# Antibody variants against a helix-turn-helix protein

The target is a helix-turn-helix domain-containing protein from Lactobacillales. Its binding site spans helices and loops, mixing charged side chains with nonpolar patches.

Target sequence: MAKKLKLDINTEELIGSREASLEWGKQKDYVRTIYNKYPQRFPEGTIRKFGKQLIVTREGMEAVTGVKRSDLKK

Starting antibody Fv: VH: QVQLVQSGAEVKKPGASVKVSCKASGYNFPLHNINWMRQAPGQGLEWMGWIDPADADTTYADKFQGRVTFTLDTSISTAYMELSRLRSDDTAVYYCARVELGRGAAAAGKWGQGTLVTVSS VL: DVVMTQSPLSLPVTLGQPASISCRSSQSLLDYRGVNFLHWYLQKPGQSPQLLIYLASNRFWGVPDRFSGSGSGTDFTLKISRVEAEDVGVYYCMQLFQLPRTFGQGTKLEIK

Predicted complex (target, then binder):
Amino acid sequence: MAKKLKLDINTEELIGSREASLEWGKQKDYVRTIYNKYPQRFPEGTIRKFGKQLIVTREGMEAVTGVKRSDLKK
Amino acid sequence: QVQLVQSGAEVKKPGASVKVSCKASGYNFPLHNINWMRQAPGQGLEWMGWIDPADADTTYADKFQGRVTFTLDTSISTAYMELSRLRSDDTAVYYCARVELGRGAAAAGKWGQGTLVTVSS
Amino acid sequence: DVVMTQSPLSLPVTLGQPASISCRSSQSLLDYRGVNFLHWYLQKPGQSPQLLIYLASNRFWGVPDRFSGSGSGTDFTLKISRVEAEDVGVYYCMQLFQLPRTFGQGTKLEIK
Repeated sequence: MAKKLKLDINTEELIGSREASLEWGKQKDYVRTIYNKYPQRFPEGTIRKFGKQLIVTREGMEAVTGVKRSDLKK
Repeated sequence: QVQLVQSGAEVKKPGASVKVSCKASGYNFPLHNINWMRQAPGQGLEWMGWIDPADADTTYADKFQGRVTFTLDTSISTAYMELSRLRSDDTAVYYCARVELGRGAAAAGKWGQGTLVTVSS
Repeated sequence: DVVMTQSPLSLPVTLGQPASISCRSSQSLLDYRGVNFLHWYLQKPGQSPQLLIYLASNRFWGVPDRFSGSGSGTDFTLKISRVEAEDVGVYYCMQLFQLPRTFGQGTKLEIK
């Protein structure tokens, strides 16, 4: 019913730090390096540790890099 | 209060290079990109590119690729723009600025005072 | 590259009257979250540009409430409800949706 659809719609894609770094054309440790040195570059709620993994959202990557995901193939 | 203070006006001959500095204060320098723009006399604004102070990564607009270099001295919170092989049509006021949103929309508004570069034979 | 087209390029206005400036982009500036990546700047005579409106409709700190921004996608408008002498200068829209960043040609606002 509508509750499952709202949950799916509101779920932001979670991207591993290495995958996100590579997708935005950065070296594989970029997100982890920025998070460790300058965590405030990520808007609140856009990056989080889950155990040993560092997970970032599309919003977080676009804010920290200044580059829209849609612009990456250029 | 965020400030971007640029170096003074320059007069150059064609074929020379110019290096403009932009000293930042009032915020944590590595947190925000430094953009470079220029404005020829009586003309509009043109984006030249940016540098990310966190990793020194640069992006140059195609028109300037190969002639412009952005650098940093993070120890003094200063960004530099060097434009080489100057031509008379490079005569312009050059600006450094923060234009992208960071950790808050309020951070996105500061431009330096501008640096007039005059290229004359 | 995204082409930004402003109209009018010259805008003479009587003091105290409203003014309206249009900015059109060659492609949508609306992102997946519904945010429009467009800023409005004012460059007063002899000064560097100053931010007026960010993300299409948000007034920057210290900007008087007679300035407002509206629009979405490819069509954007800056309005001044009552023009004052200090509003004289050139107004620019700037898109931040993609690289390279691009500006409109500017709209020169003058008092009649």

Antibody residues carry the prefix H: (heavy chain) or L: (light chain) and are numbered sequentially along each chain; target residues have no prefix. Nothing here is measured: all structures and effects on binding are a model's predictions. Each variant is built on and compared with the reference, the best design so far.

1. The variant with H:L31F, L:D31N and L:F37Y is predicted to bind much more weakly. In the reference, H:Leu31 rests against Tyr38, Gln40 and Arg41. L:Asp31 forms a salt bridge with Lys68, despite lying near the like-charged Glu62, and L:Phe37 presses against the same lysine. Losing the salt bridge or enlarging the side chains may be costly, but the variant's placement is too uncertain to tell.

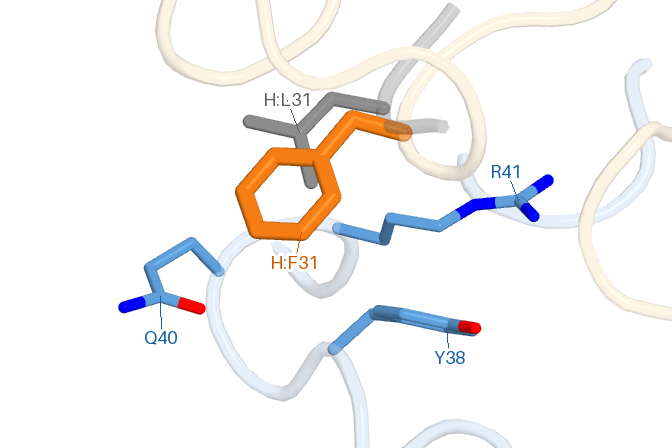
H:L31F is shown with the old side chain in gray, the new one in orange, and target residues Tyr38, Gln40 and Arg41 in blue. Throughout, dashed lines are the polar contacts of just the one model drawn; the text counts only contacts that most of the models share.

2. Combining H:A54P, H:R103P and L:Y32F is expected to hurt binding. H:Pro54 reaches Ile34 and Arg41 as well as Tyr38, and nearby heavy-chain residues gain polar contacts. However, H:Pro103 loses the arginine's hydrogen bonds to the backbone of Pro39, Gln40 and Phe42. L:Phe32, lacking a hydroxyl, stays against Arg58 but gives up hydrogen bonds to Glu12 and the Glu59 backbone. The losses seem to outweigh the gains.

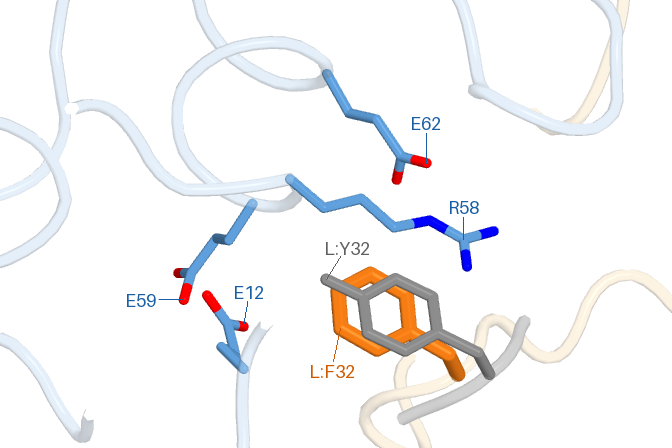
L:Y32F is shown with target residues Glu12, Arg58, Glu59 and Glu62.

3. With H:D57E, L:Y32E and L:F37L, predicted affinity is far lower. These mutations lengthen the acid that pairs with Lys26, remove the ring beside Lys68, and put a negative charge where L:Tyr32 meets Glu12 and Glu59. Repulsion from those glutamates is plausible, although no reliable model of the complex supports it.

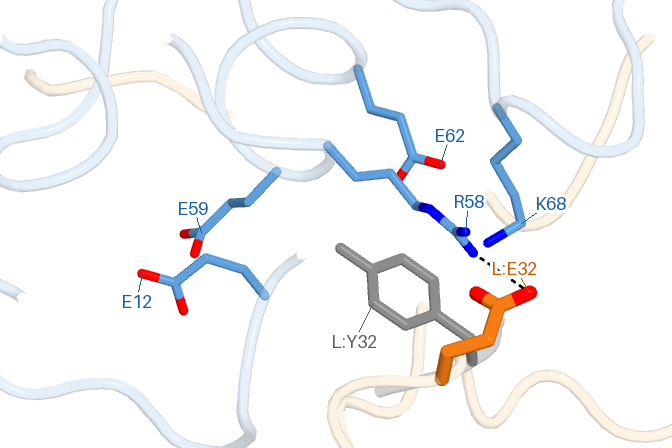
L:Y32E appears among target residues Glu12, Arg58, Glu59, Glu62 and Lys68.

4. The set H:P30D, L:F97V and L:L99G comes out far behind in the prediction. In the reference, H:Pro30 lies against Tyr38, L:Phe97 grazes Lys68 and Ser70, and the L:Leu99 backbone hydrogen-bonds to Asp71. Removing a proline and adding a glycine could loosen the loops, but the new contacts cannot be established.

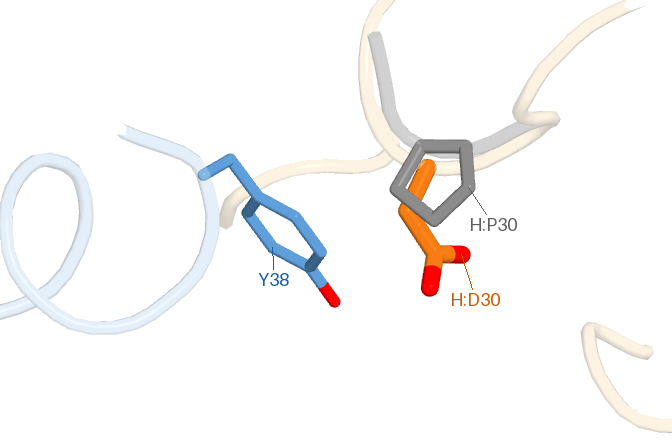
H:P30D is overlaid on the reference pose beside target residue Tyr38.

5. Together, H:L31Q, H:D57A and L:F37Q are predicted to diminish binding sharply. Polar glutamines replace the nonpolar side chains at Tyr38 and Lys68, and alanine cannot keep the salt bridge to Lys26. Any of these could matter, and the variant has no dependable bound structure to distinguish them.

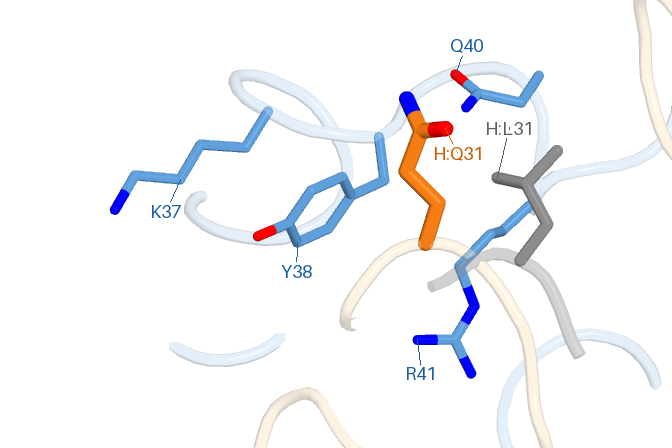
H:L31Q is shown with target residues Lys37, Tyr38, Gln40 and Arg41.

6. For H:L31T, L:R33N and L:F37D, predicted affinity is much lower. Threonine offers Tyr38 less nonpolar surface than leucine, asparagine lacks the charge that pairs L:Arg33 with Glu59, and aspartate replaces the ring against Lys68. An acid near a lysine evidently does not rescue this combination, whose binding geometry remains unresolved.

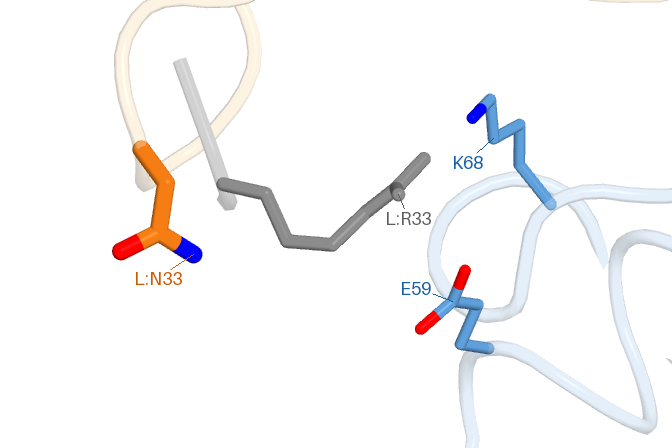
L:R33N is overlaid on the reference pose with target residues Glu59 and Lys68.

7. The variant with H:A54V, L:Y32G and L:Q98H is predicted to bind more tightly and becomes the reference. Where alanine meets only Tyr38, H:Val54 in CDR-H2 reaches Tyr30, Ile34 and Tyr38. Nearby, H:Asp52 gains bonds to Lys26 and Tyr30, and H:Asn33 to Arg41. The light chain loses the L:Tyr32 contacts and most of its hold on Asp71. Better filling of the nonpolar patch is thus a likely explanation, although valine is not tested alone.

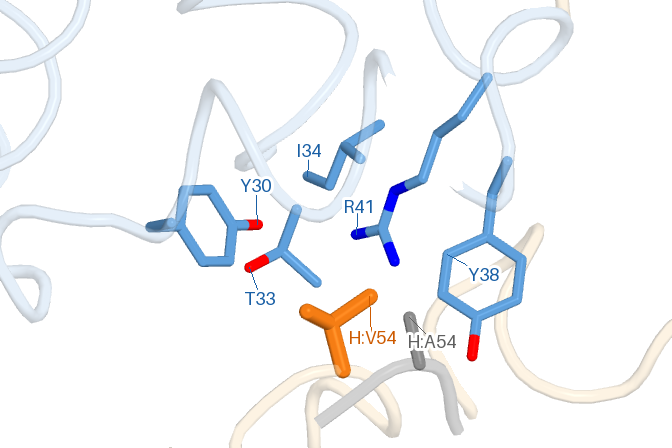
H:A54V appears among target residues Tyr30, Thr33, Ile34, Tyr38 and Arg41.

8. Adding H:N33I, L:G32Y and L:L96S is expected to help binding, and all three mutations are carried forward. The returning tyrosine in CDR-L1 lies against Glu12 and Arg58 and hydrogen-bonds to Glu12 and the Glu59 backbone. H:Ile33 gives up the hydrogen bond to Arg41, and L:Ser96 only brushes Lys68. Elsewhere, H:Leu101 settles against Arg41 and H:Ala105 against Ala63, while H:Asp52 loses its recent gains. The tyrosine probably contributes, but its share cannot be separated.

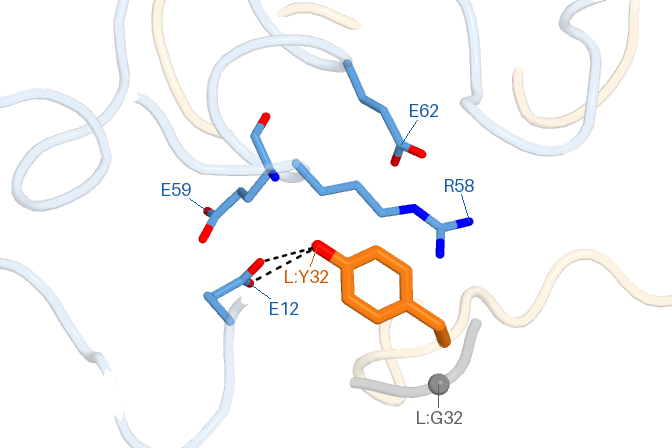
L:G32Y is shown with target residues Glu12, Arg58, Glu59 and Glu62.

9. The combination H:P30E, H:G102S and H:R103Q comes out far behind in the prediction. H:Glu30 gains a salt bridge to Lys37 and a hydrogen bond to Tyr38, but the antibody shifts on the target. In CDR-H3, H:Arg103, which in this reference lies against Pro43 and pairs with Glu59, gives way to a glutamine with no lasting contact. H:Ser102 also loses the glycine's faint contacts. New bonds in one loop apparently fail to offset losses in another.

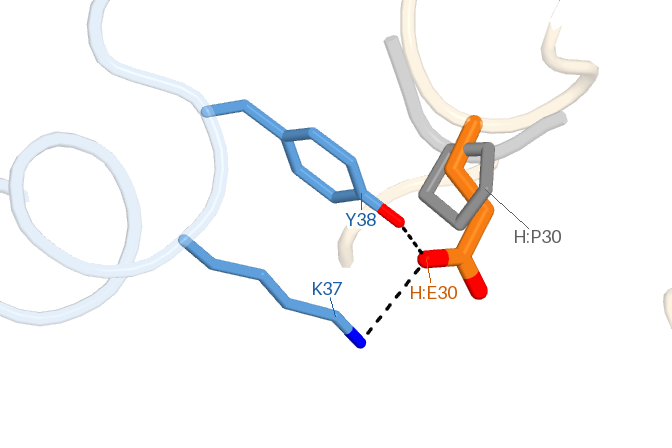
H:P30E is shown beside target residues Lys37 and Tyr38.

10. With H:I33E, H:R103N and L:R33H, the antibody is predicted to bind far more weakly. Both replaced arginines form salt bridges with Glu59 in the reference, and neither asparagine nor a mostly neutral histidine matches their charge or reach. Glutamate also brings charge to where H:Ile33 skims Arg41, Val64 and Thr65. Poorer charge matching is a reasonable guess, though the complex cannot be modelled reliably.

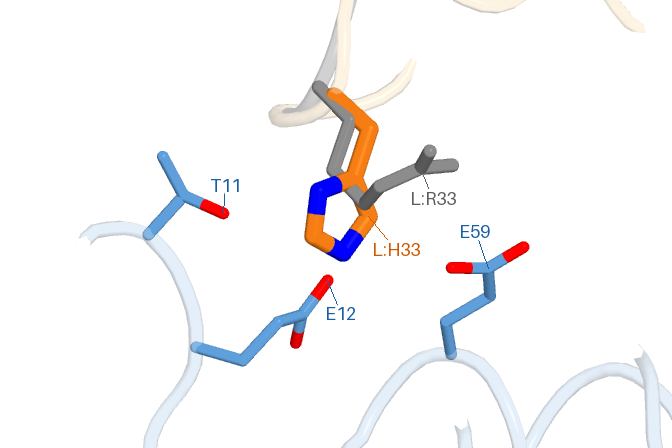
L:R33H is overlaid on the reference pose with target residues Thr11, Glu12 and Glu59.

11. Introducing H:D55E, H:G102Y and L:Y32Q is predicted to diminish binding greatly. The acid against Tyr30 grows longer, and the ring against Glu12 and Arg58 disappears. H:Gly102 sits close to Gln40, Arg41, Pro43 and Ala63, where a tyrosine may not fit. Without a trustworthy placement, crowding remains conjecture.

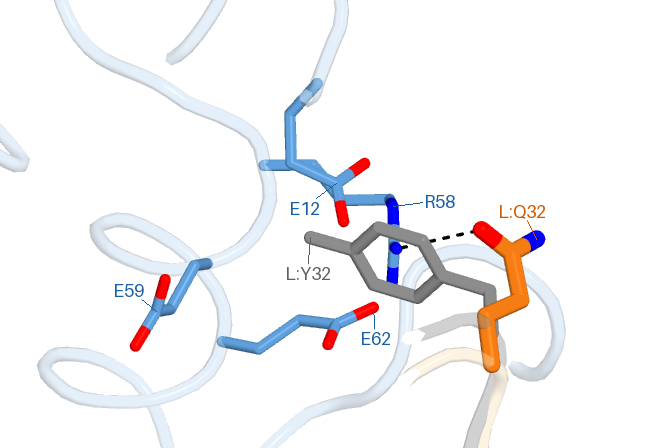
L:Y32Q is shown with target residues Glu12, Arg58, Glu59 and Glu62.

12. The single mutation H:I33L leaves predicted affinity about the same, so the reference keeps isoleucine. Both isomers make only glancing contact with Arg41, Val64 and Thr65, and leucine also grazes Gly66. H:Asp52 gains a hydrogen bond to Tyr30, while L:Tyr32 loses its packing against Glu12. This CDR-H1 position seems to accept either shape.

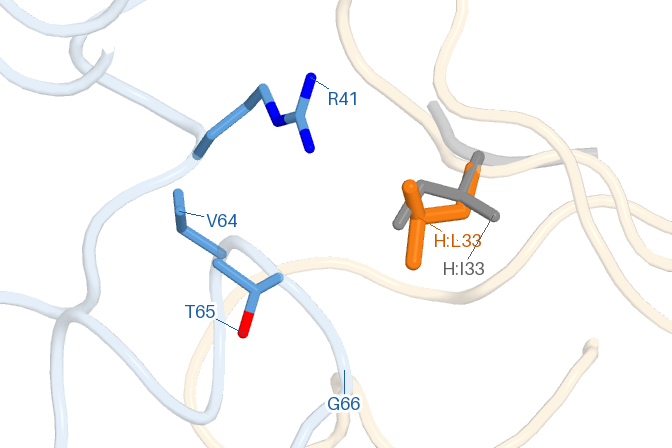
H:I33L appears among target residues Arg41, Val64, Thr65 and Gly66.

13. For H:P30T, H:L101F and L:R33N, predicted affinity is far lower. The mutations replace the proline against Tyr38, enlarge the leucine against Gln40 and Arg41, and remove a charged partner of Glu59. The resulting contacts are uncertain, but the outcome is consistent with a role for L:Arg33, as in variants 6 and 10.

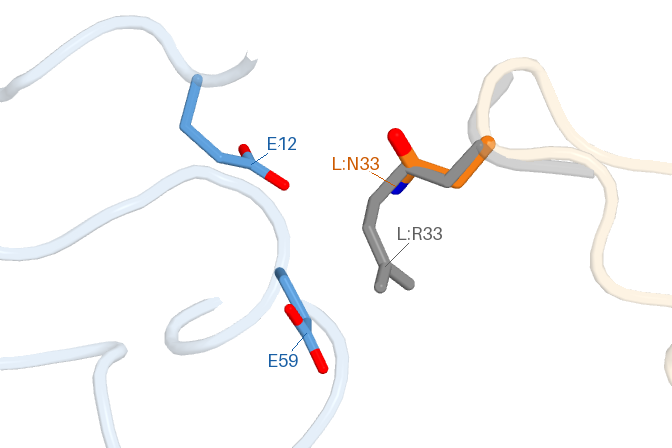
L:R33N is overlaid on the reference pose with target residues Glu12 and Glu59.

14. Together, H:D55L, L:Y32A and L:F37Y are expected to hurt binding considerably. H:Leu55 keeps contact with Tyr30 and adds Gln27, and its CDR-H2 neighbors gain contacts too. However, L:Ala32 no longer reaches Glu12, Arg58 or Glu59, and L:Tyr37 only skims Lys68. The light-chain losses probably dominate, although variant 7 shows that losing L:Tyr32 can be tolerated alongside other changes.

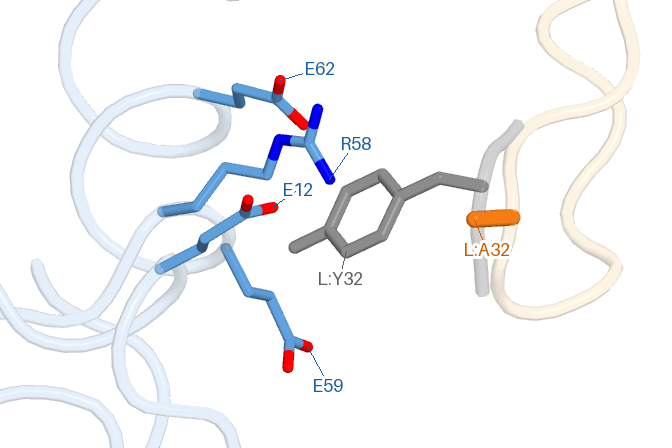
L:Y32A is shown with target residues Glu12, Arg58, Glu59 and Glu62.

15. The single mutation L:H98R is predicted to boost binding and is kept. Histidine at this CDR-L3 position hardly reaches Asp71, whereas arginine forms a salt bridge with it and a hydrogen bond to Ser70. H:Asp52 also regains its hydrogen bond to Tyr30. Here the gain belongs to one mutation, most likely because its length and positive charge suit the aspartate.

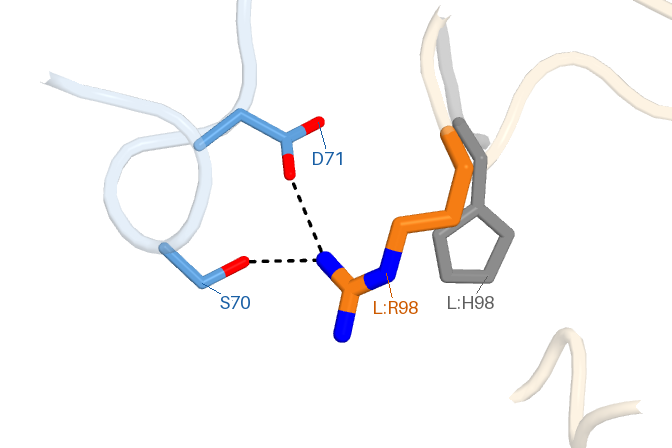
L:H98R is shown beside target residues Ser70 and Asp71.

Variant 15 is the best design overall and comes out far ahead of the start in the prediction. It differs from the start by H:N33I, H:A54V, L:L96S and L:Q98R.

Final sequence: VH: QVQLVQSGAEVKKPGASVKVSCKASGYNFPLHIINWMRQAPGQGLEWMGWIDPVDADTTYADKFQGRVTFTLDTSISTAYMELSRLRSDDTAVYYCARVELGRGAAAAGKWGQGTLVTVSS VL: DVVMTQSPLSLPVTLGQPASISCRSSQSLLDYRGVNFLHWYLQKPGQSPQLLIYLASNRFWGVPDRFSGSGSGTDFTLKISRVEAEDVGVYYCMQSFRLPRTFGQGTKLEIK

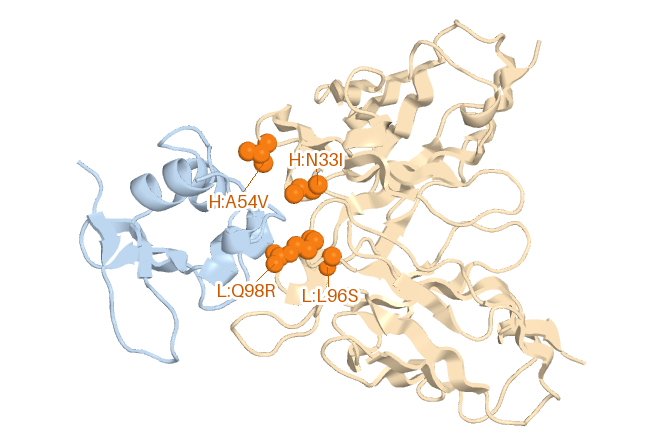
The final complex shows the target in pale blue and the antibody in pale orange, with side chains that differ from the start as orange spheres.

The predictions favor a binder that covers the target's nonpolar patches and matches the charges around them. On the heavy chain, this means nonpolar side chains around Tyr38 (H:Pro30, H:Leu31 and H:Val54, which also reaches Ile34), H:Trp50 over Gly66 and Val67, and H:Leu101 against Gln40 and Arg41. Acids meet the basic residues, H:Asp52 pairing with Arg41, and H:Asp55 and H:Asp57 with Lys26.

On the light chain, the predictions favor aromatic rings against long charged side chains: L:Tyr32 at Glu12 and Arg58, and L:Phe37 and L:Phe97 at Lys68. Arginines supply the polar links, L:Arg33 to Glu59, L:Arg101 to the Gly66 backbone and, with the most direct support, L:Arg98 to Asp71.

The predictions disfavor variants that replace H:Pro30, H:Leu31 or L:Phe37, enlarge H:Gly102, or remove the charge of L:Arg33 or H:Arg103, although the contacts of H:Arg103 vary between designs. Each of these cautions rests on combined mutations, so the cost at any one position remains an inference.